# Editing a minibinder against a Glycomyces topology modulation protein

The starting design is a 73-residue helical minibinder, modelled against a largely helical patch on a topology modulation protein from Glycomyces.

Target sequence: MKRVVIVGSGGSGKSHLSRALGQRLEIPVTHLDAVYFDEHWNPLPKNEFARAQEQLVAAPEWIIDGNHNSTLPIRLREADTVVLMDVSTVAALWGAVSRQIRHGAGQHGNGIHNRLNWAVIRYIATYRKQMRPKVLDNIRRHAAEGAEVVRLRNRRQTRTWLRQLDASR

Starting design: DEELERDQDALVDDVAAYLKDPSKKRRLRRRLERLERKYGRKQVQIMLIAAAGANIKKQEDAQRFFRELFAPD

The two are predicted to dock like this:
């Protein structure tokens, strides 16, 4: 495993996984959301974003997390491993809520829907209908022959998978 | 997992139906009661927030939805 694509819903834990995997394998990790915006929080032009990814995947070893479906084929063609963080909508939203609670100590109950950014809630709530089919179609059409596709549906499967990787090394 | 996603999809549809026709308030509340027995209160609260997020664009409209759904008839 040397060239890894990681995709999934916001709130699925893909950034945490990508860092944990990068540490274990000693492979550089790129979070595409950090590449997509310049220093002033403006999106890169589409062709510049694609070119940056072409350069990243030319390296012999890389881990790239992020969906960005329009450019996903660039990463998929070069990946030897594709990790799909395929959590439920409830699990993804619970993950986002849990992060919010840790920053706002002692808050529970009816206040949750007033304190979460509604745009984030809507993104998570619509991911499985609007984004997931596009991600799955991209994997089917563009993942290299012989690439391993790993589907992780919850934290337990993620931990088990990481332990199996540790044992086989 | 599949059962949870089916229940979530059905809840999204019931919220959509209630938003079009407020007379369906009691039907939506009965579904929430059934889901609460199946998954527990905390999980159903998250399911309802997700169902509202799928149907409601603006935060003010979401706040009104929650107020009206749980208001006495």
């Amino acid at each position: 495993m040397k060239r890894v694509v990681i995709v999934g819903s916001g709130g699925s834990g893909k950034s945490h996984l990508s860092r944990a995997l990068g540490q274990r394998l000693e492979i550089p990790v790129t979070h595409l959301d950090a590449v997509y915006f310049d220093e002033h929080w403006n999106p890169l032009p589409k062709n510049e974003f694609a070119r940056a990814q072409e350069q990243l995947v030319a390296a012999p070893e890389w881990i790239i997390d992020g969906n960005h479906n329009s450019t996903l084929p660039i990463r998929l063609r070069e990946a030897d491993t594709v990790v799909l963080m395929d959590v439920s909508t409830v699990a993804a939203l619970w993950g986002a809520v849990s992060r919010q609670i840790r920053h706002g100590a002692g808050q529970h109950g009816n206040g949750i829907h007033n304190r979460l950014n509604w745009a984030v809630i809507r993104y998570i709530a619509t991911y499985r209908k609007q984004m997931r089919p596009k991600v799955l179609d991209n994997i089917r059409r563009h993942a290299a022959e012989g690439a391993e596709v790993v589907r992780l549906r919850n934290r337990r499967q993620t931990r088990t998978w990481l332990r199996q990787l540790d044992a086989s090394r | 997992d599949e059962e949870l996603e089916r229940d979530q999809d059905a809840l999204v549809d019931d919220v959509a139906a209630y938003l079009k026709d407020p007379s369906k308030k009691r039907r939506l509340r009965r579904r929430l009661e059934r889901l609460e027995r199946k998954y527990g209160r905390k999980q159903v609260q998250i399911m309802l927030i997700a169902a509202a997020g799928a149907n409601i664009k603006k935060q003010e409209d979401a706040q009104r939805f929650f107020r009206e759904l749980f208001a006495p008839d």

The binder's first helix sits by target Ser88, Val90 and Arg128. Its third crosses target Val90, Leu93, Trp94 and Ile121, and the following loop and fourth helix meet target Trp118.

All structures and binding changes here are computed, and none has been confirmed by measurement. Each step edits the parent sequence, meaning the best binder so far.

## Step 1: E5T, G53Y, I56M

Glu5 forms a salt bridge with target Arg128, while Gly53 and Ile56 make backbone hydrogen bonds with target Arg122. Is this trio harmful or helpful?

Prediction: Very harmful, apparently. No reliable pose emerges. Threonine gives up the charge and tyrosine may crowd the backbone contact, but their effects cannot be separated.

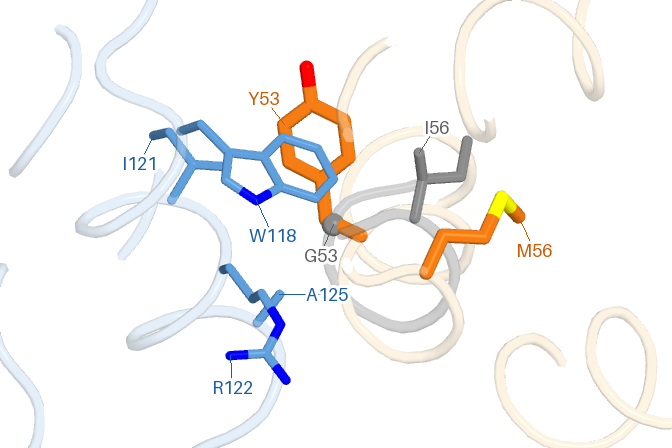
G53Y and I56M near target Trp118 and Arg122, with old side chains gray, new ones orange and target residues blue. Each close-up shows one of several predicted models, with close polar atoms joined by dashes; the text counts only contacts that most of the models share.

## Step 2: A54L, I56V, K58E

Ala54 grazes target Arg122, Ala125 and Thr126. Ile56 makes backbone bonds with target Trp118 and Arg122, and Lys58 brushes that tryptophan. What's the likely effect of these edits?

Prediction: Likely a loss in binding. The placement becomes uncertain. Leucine may fit poorly at 54, though the charge reversal could also matter.

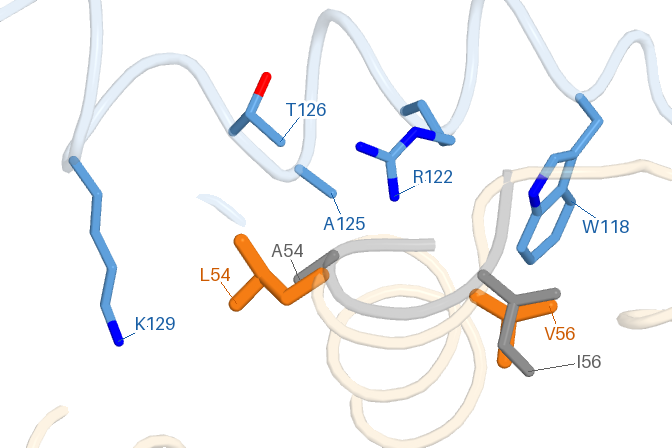
A54L and I56V beside target Trp118, Arg122 and Ala125.

## Step 3: D1N, L4V, E5R

Asp1 lightly touches target Arg153, Leu4 rests on target Val90, and Glu5 pairs with target Arg128. In what direction, if any, would these edits move binding?

Prediction: Sharply downward. The model finds no convincing arrangement. One plausible contributor is repulsion between the new arginine and target Arg128.

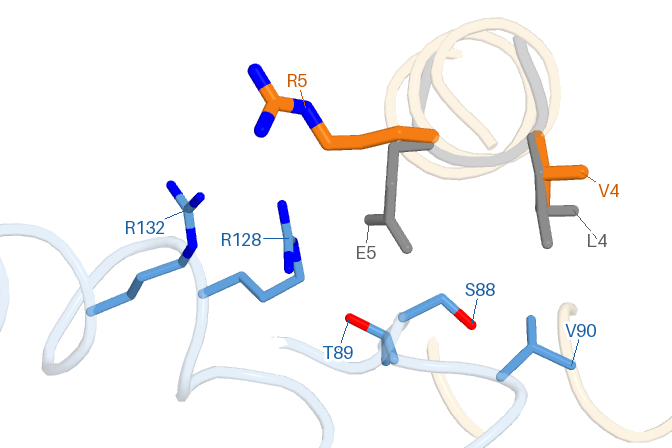
E5R and L4V, overlaid on the parent's pose, near target Val90 and Arg128.

## Step 4: A52E

Ala52 lies against target Trp118. Is glutamate here harmful or helpful?

Prediction: Very harmful, apparently. The binder has no dependable pose. A larger, charged group probably cannot occupy the spot where alanine's methyl meets the ring.

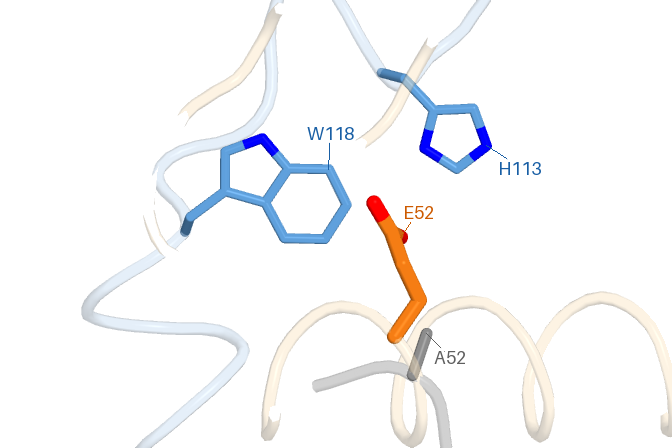
A52E beside target His113 and Trp118.

## Step 5: E36R

Glu36, in the second helix, has no lasting contact with the target. What's the likely effect of arginine?

Prediction: Probably a loss in binding, though with some doubt. The pose is uncertain, and interface contacts don't explain why.

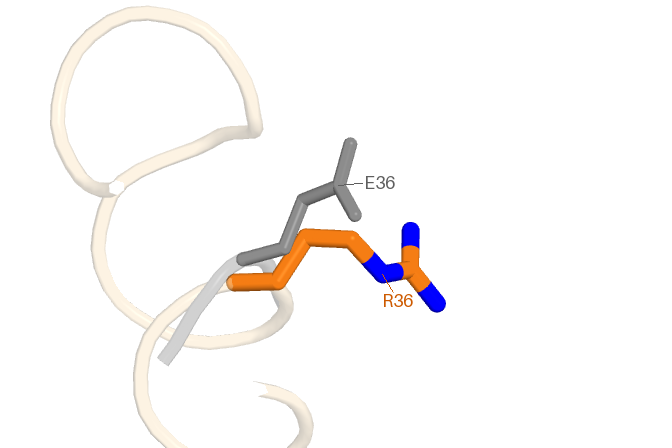
E36R, with no target residue close enough to draw.

## Step 6: A54L, Q59I, A62I

Ala54 skims the target around Ala125, while Gln59 and Ala62 lean on target Trp118. Which way, if any, would these edits move binding?

Prediction: Steeply downward. No trustworthy pose results. Although greasy side chains often suit tryptophan, these branched ones may take up too much room.

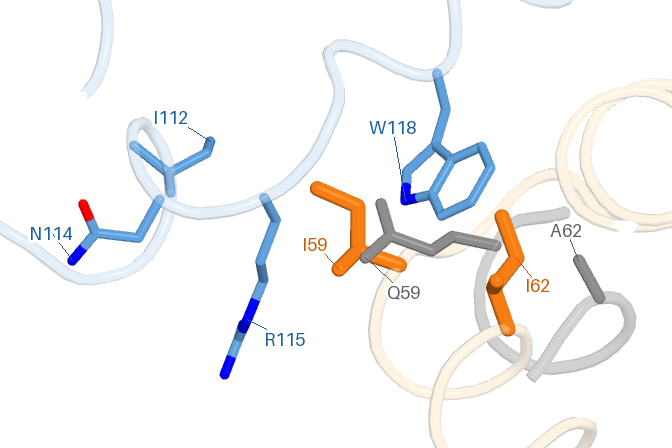
Q59I and A62I near target Asn114 and Trp118.

## Step 7: I46R, A54Q, Q63G

Ile46 nestles among target Val90, Leu93, Trp94 and Val97. Ala54 makes only glancing contact, and Gln63 hydrogen-bonds to target Asn114. Are these edits harmful or helpful?

Prediction: Very harmful, apparently. The complex is left unresolved. Burying arginine in a hydrophobic patch is a likely cost, and glycine may also loosen the fourth helix.

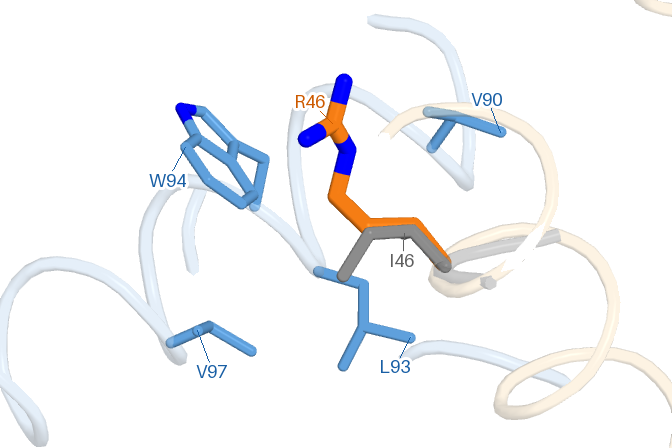
I46R, overlaid on the parent's pose, among target Val90, Leu93, Trp94 and Val97.

## Step 8: I49D

Ile49 contacts target Leu93 and Ile121. What's the likely effect of aspartate?

Prediction: Likely weaker binding. The model cannot place the binder with confidence. Aspartate presumably sacrifices hydrophobic packing and pays to shed its water.

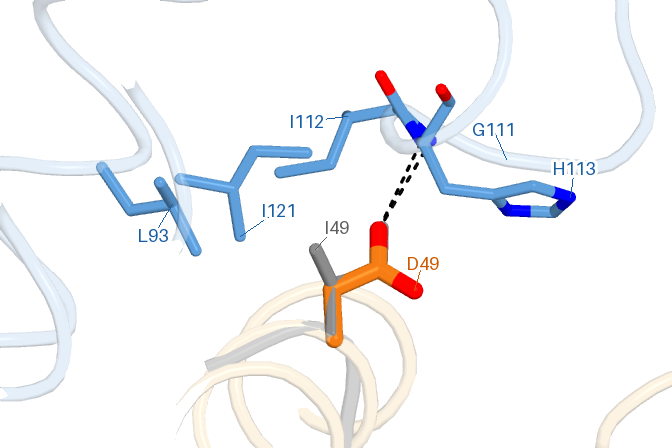
I49D near target Leu93 and Ile121.

## Step 9: A54S

Ala54 sits at the fringe of target Arg122, Ala125 and Thr126. In what direction, if any, would serine move binding?

Prediction: Downward. The pose is again unreliable. Such light contacts explain little, but serine favors helices less than alanine does and may unsettle the end of the third helix.

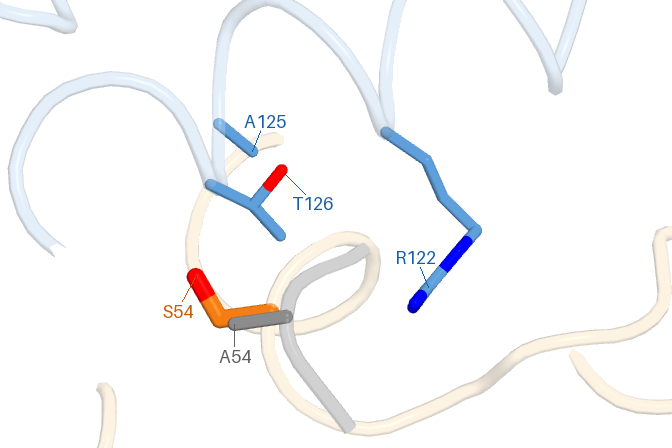
A54S beside target Arg122, Ala125 and Thr126.

## Step 10: Q43K, I46L, I56V

Gln43 touches target Val90, Ile46 fills the patch around target Leu93 and Trp94, and Ile56 makes backbone bonds with target Trp118 and Arg122. Is this combination harmful or helpful?

Prediction: Very helpful, apparently, and it becomes the parent sequence. Lys43 and Val56 keep their predecessors' contacts, while Leu46 trades target Val97 for Ile112. Elsewhere, Glu5 gains a hydrogen bond to target Thr89, and Leu4 and Phe66 lose their packing. Leucine may fit the patch better, but no edit is isolated here.

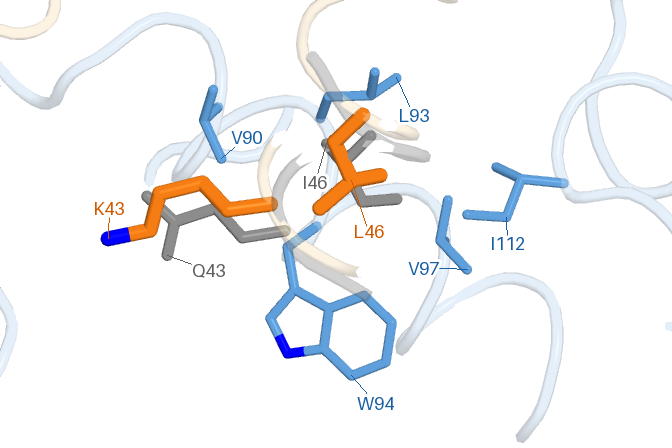
I46L and Q43K near target Val90, Leu93, Trp94 and Ile112.

## Step 11: V56I

Val56 makes backbone bonds with target Trp118 and Arg122. What's the likely effect of restoring isoleucine?

Prediction: Likely no real change, so Val56 stays. The same bonds form, presumably because either side chain supports this backbone shape. That points to Q43K, I46L or both as the source of the previous gain.

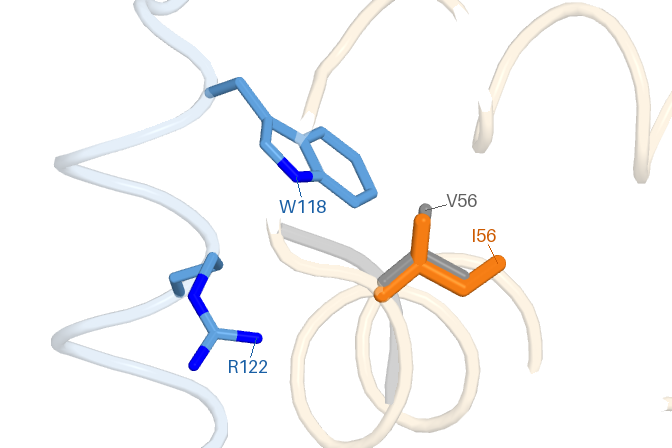
V56I beside target Trp118 and Arg122.

## Step 12: E5D, V56I, K57P

Glu5 engages target Ser88, Thr89 and Arg128. Val56 and Lys57 make backbone bonds with target Trp118, and both also contact target Arg122. Which way, if any, would these edits move binding?

Prediction: Upward, and all three carry forward. Asp5 loses the bonds to target Thr89 but keeps the salt bridge to target Arg128, which binder Asp9 now joins. Leu4 returns to target Val90, and Ile49 lets go of target Ile112. Pro57 preserves lysine's contacts and may stiffen the loop. Since V56I alone is neutral, the gain probably involves E5D, K57P or both.

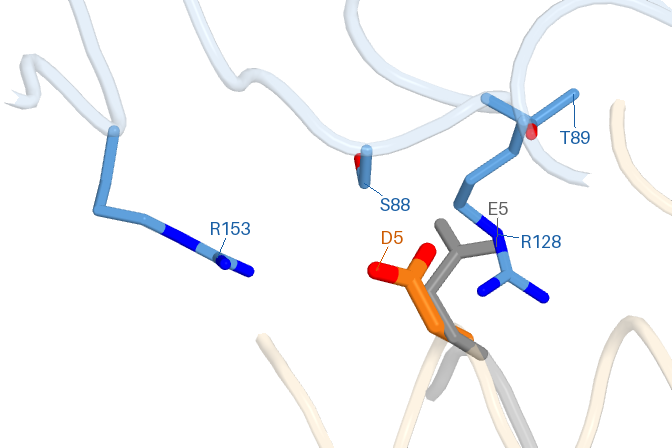
E5D near target Ser88, Thr89 and Arg128.

## Step 13: D1N, L46A, A52F

Asp1 brushes target Arg153 and Asn154, Leu46 covers target Val90, Leu93 and Trp94, and Ala52 meets target Trp118. Are these edits harmful or helpful?

Prediction: Very harmful, apparently. No credible pose remains. Alanine may leave a cavity at 46, while phenylalanine may overfill the space at 52.

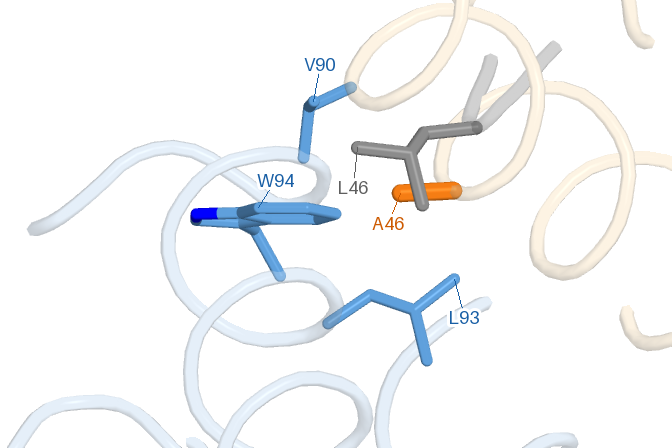
L46A facing target Val90, Leu93 and Trp94.

## Step 14: D9Y, A50L, P57E

Asp9 pairs with target Arg128, Ala50 grazes target Thr89, Leu93 and Ala125, and Pro57 contacts target Trp118 and Arg122. What's the likely effect of this set?

Prediction: Likely a large loss in binding. Leu50 packs more widely, reaching target Val90 and Ile124, and Lys42 meets target Trp94. However, Tyr9 gives up the salt bridge, Glu57 stops packing against target Arg122, and Asp5 and Met47 also lose packing. The extra bulk may shift the helices out of position.

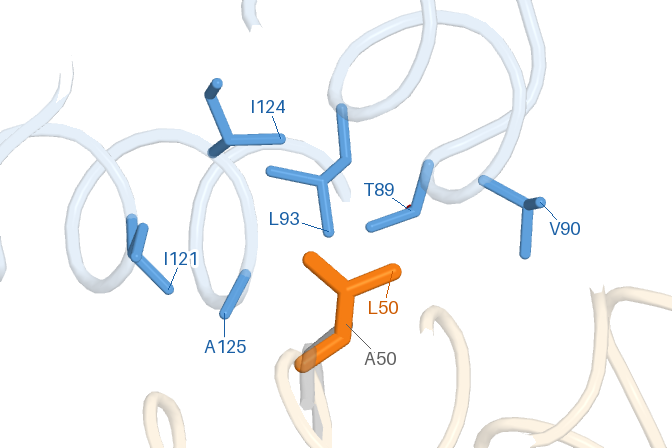
A50L among target Thr89, Val90, Leu93, Ile124 and Ala125.

## Step 15: D1W, G53Q, Q59I

Asp1 skims target Arg153, Gly53 makes a backbone bond with target Arg122, and Gln59 rests on target Trp118. In what direction, if any, would these edits move binding?

Prediction: Sharply downward. The binder's position is poorly defined. Glutamine may obstruct the close approach that glycine allows, though the other edits could contribute.

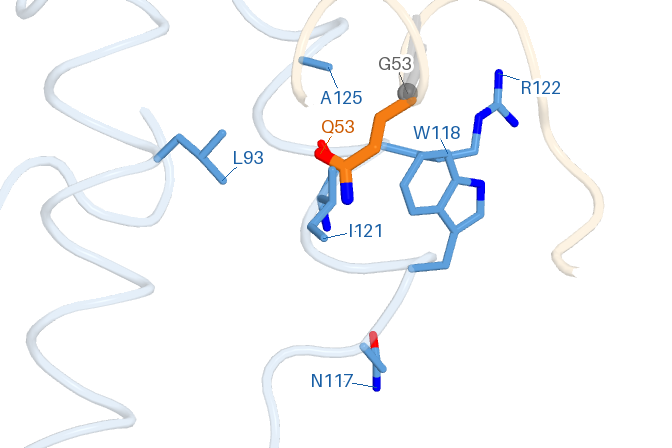
G53Q, overlaid on the parent's pose, near target Trp118, Ile121 and Arg122.

## Step 16: D1E, I49H, A50S

Asp1 lies loosely by target Arg153, Ile49 presses on target Leu93 and Ile121, and Ala50 lightly touches that leucine. Are these edits harmful or helpful?

Prediction: Very harmful, apparently. Glu1 gains a salt bridge to target Arg153, and His49 turns to target Ile112 and His113, hydrogen-bonding with the latter. Ser50 stays marginal, while Met47 loses target Val90 and Pro57 loses its bond to target Trp118. The new polar contacts probably cannot replace isoleucine's packing.

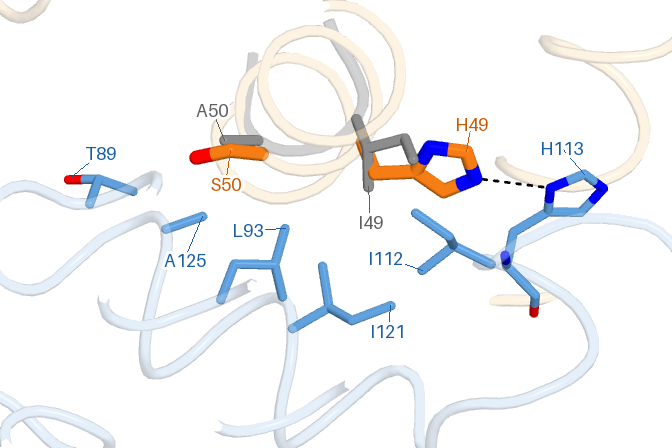
I49H and A50S near target Leu93, Ile112, His113 and Ile121.

## Step 17: L4I

Leu4 sits against target Val90. What's the likely effect of isoleucine?

Prediction: Likely a gain in binding, and this becomes the parent sequence. Ile4 keeps the contact, and Asp5 gains a hydrogen bond to the backbone of target Thr89. The different branching may seat the first helix better.

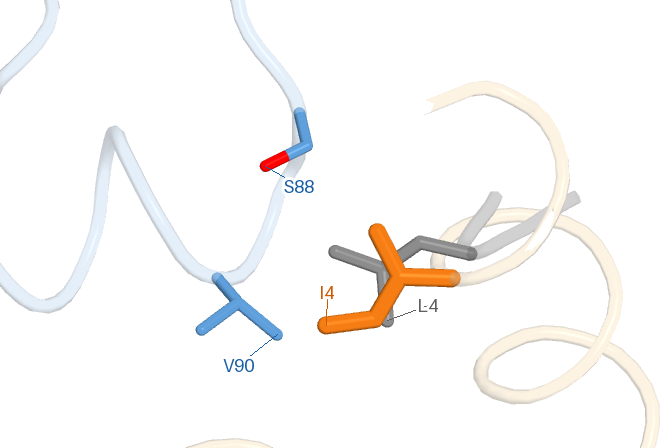
L4I beside target Ser88 and Val90.

## Step 18: G53D

Gly53 makes a backbone bond with target Arg122. Which way, if any, would aspartate move binding?

Prediction: Steeply downward, so glycine stays. No reliable pose appears, despite the prospect of pairing with arginine. Together with the tyrosine and glutamine variants, this suggests there is little room for a side chain.

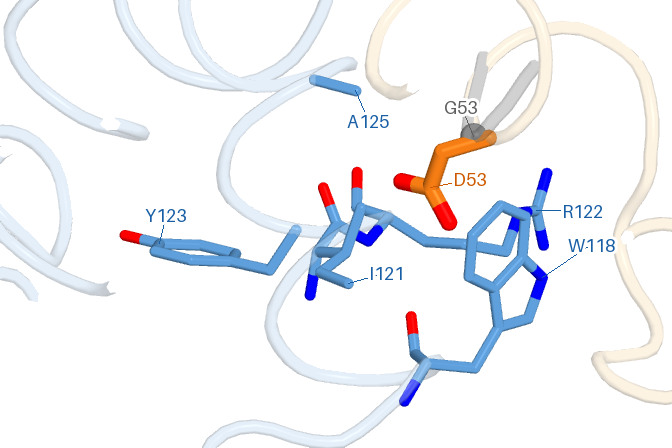
G53D, overlaid on the parent's pose, near target Trp118, Arg122 and Ala125.

## What this target wants

The best design comes from step 17 and carries L4I, E5D, Q43K, I46L and K57P. Its modelled interface is confident, and it is predicted to bind far better than the start.

Final design: DEEIDRDQDALVDDVAAYLKDPSKKRRLRRRLERLERKYGRKKVQLMLIAAAGANIPKQEDAQRFFRELFAPD

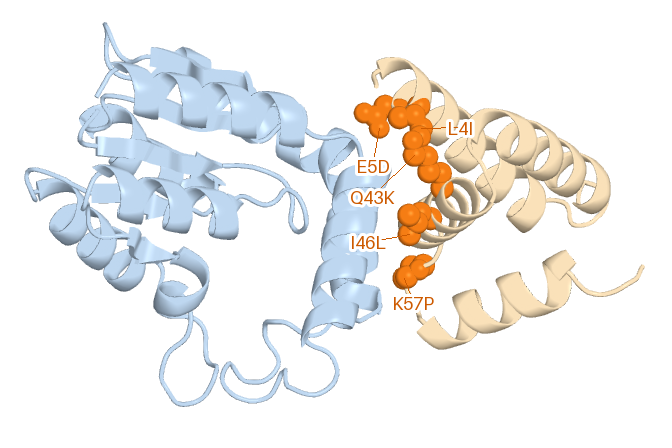
The final complex, with the target pale blue, the binder pale orange and side chains changed from the start as orange spheres.

The predictions favor a hydrophobic center, with binder Ile4, Leu46, Met47 and Ile49 covering target Val90, Leu93, Trp94 and Ile121. Beside it, they favor acidic side chains: binder Asp5 and Asp9 pair with target Arg128, and Glu2 with target Arg153.

Around target Trp118 and Arg122, the preference is for a close fit. That means binder Ala52, Gly53 and Ala54, with Gln59 and Ala62 against the ring. The binder's loop supplies backbone bonds, with isoleucine or valine at 56 and proline suiting 57.

The predictions argue against charged or polar residues at binder positions 46 and 49, bulk at 52 and 53, and losing the acids facing target Arg128. Of these, A52E, I49D and G53D are tested alone; the other cautions are inferred from combined edits.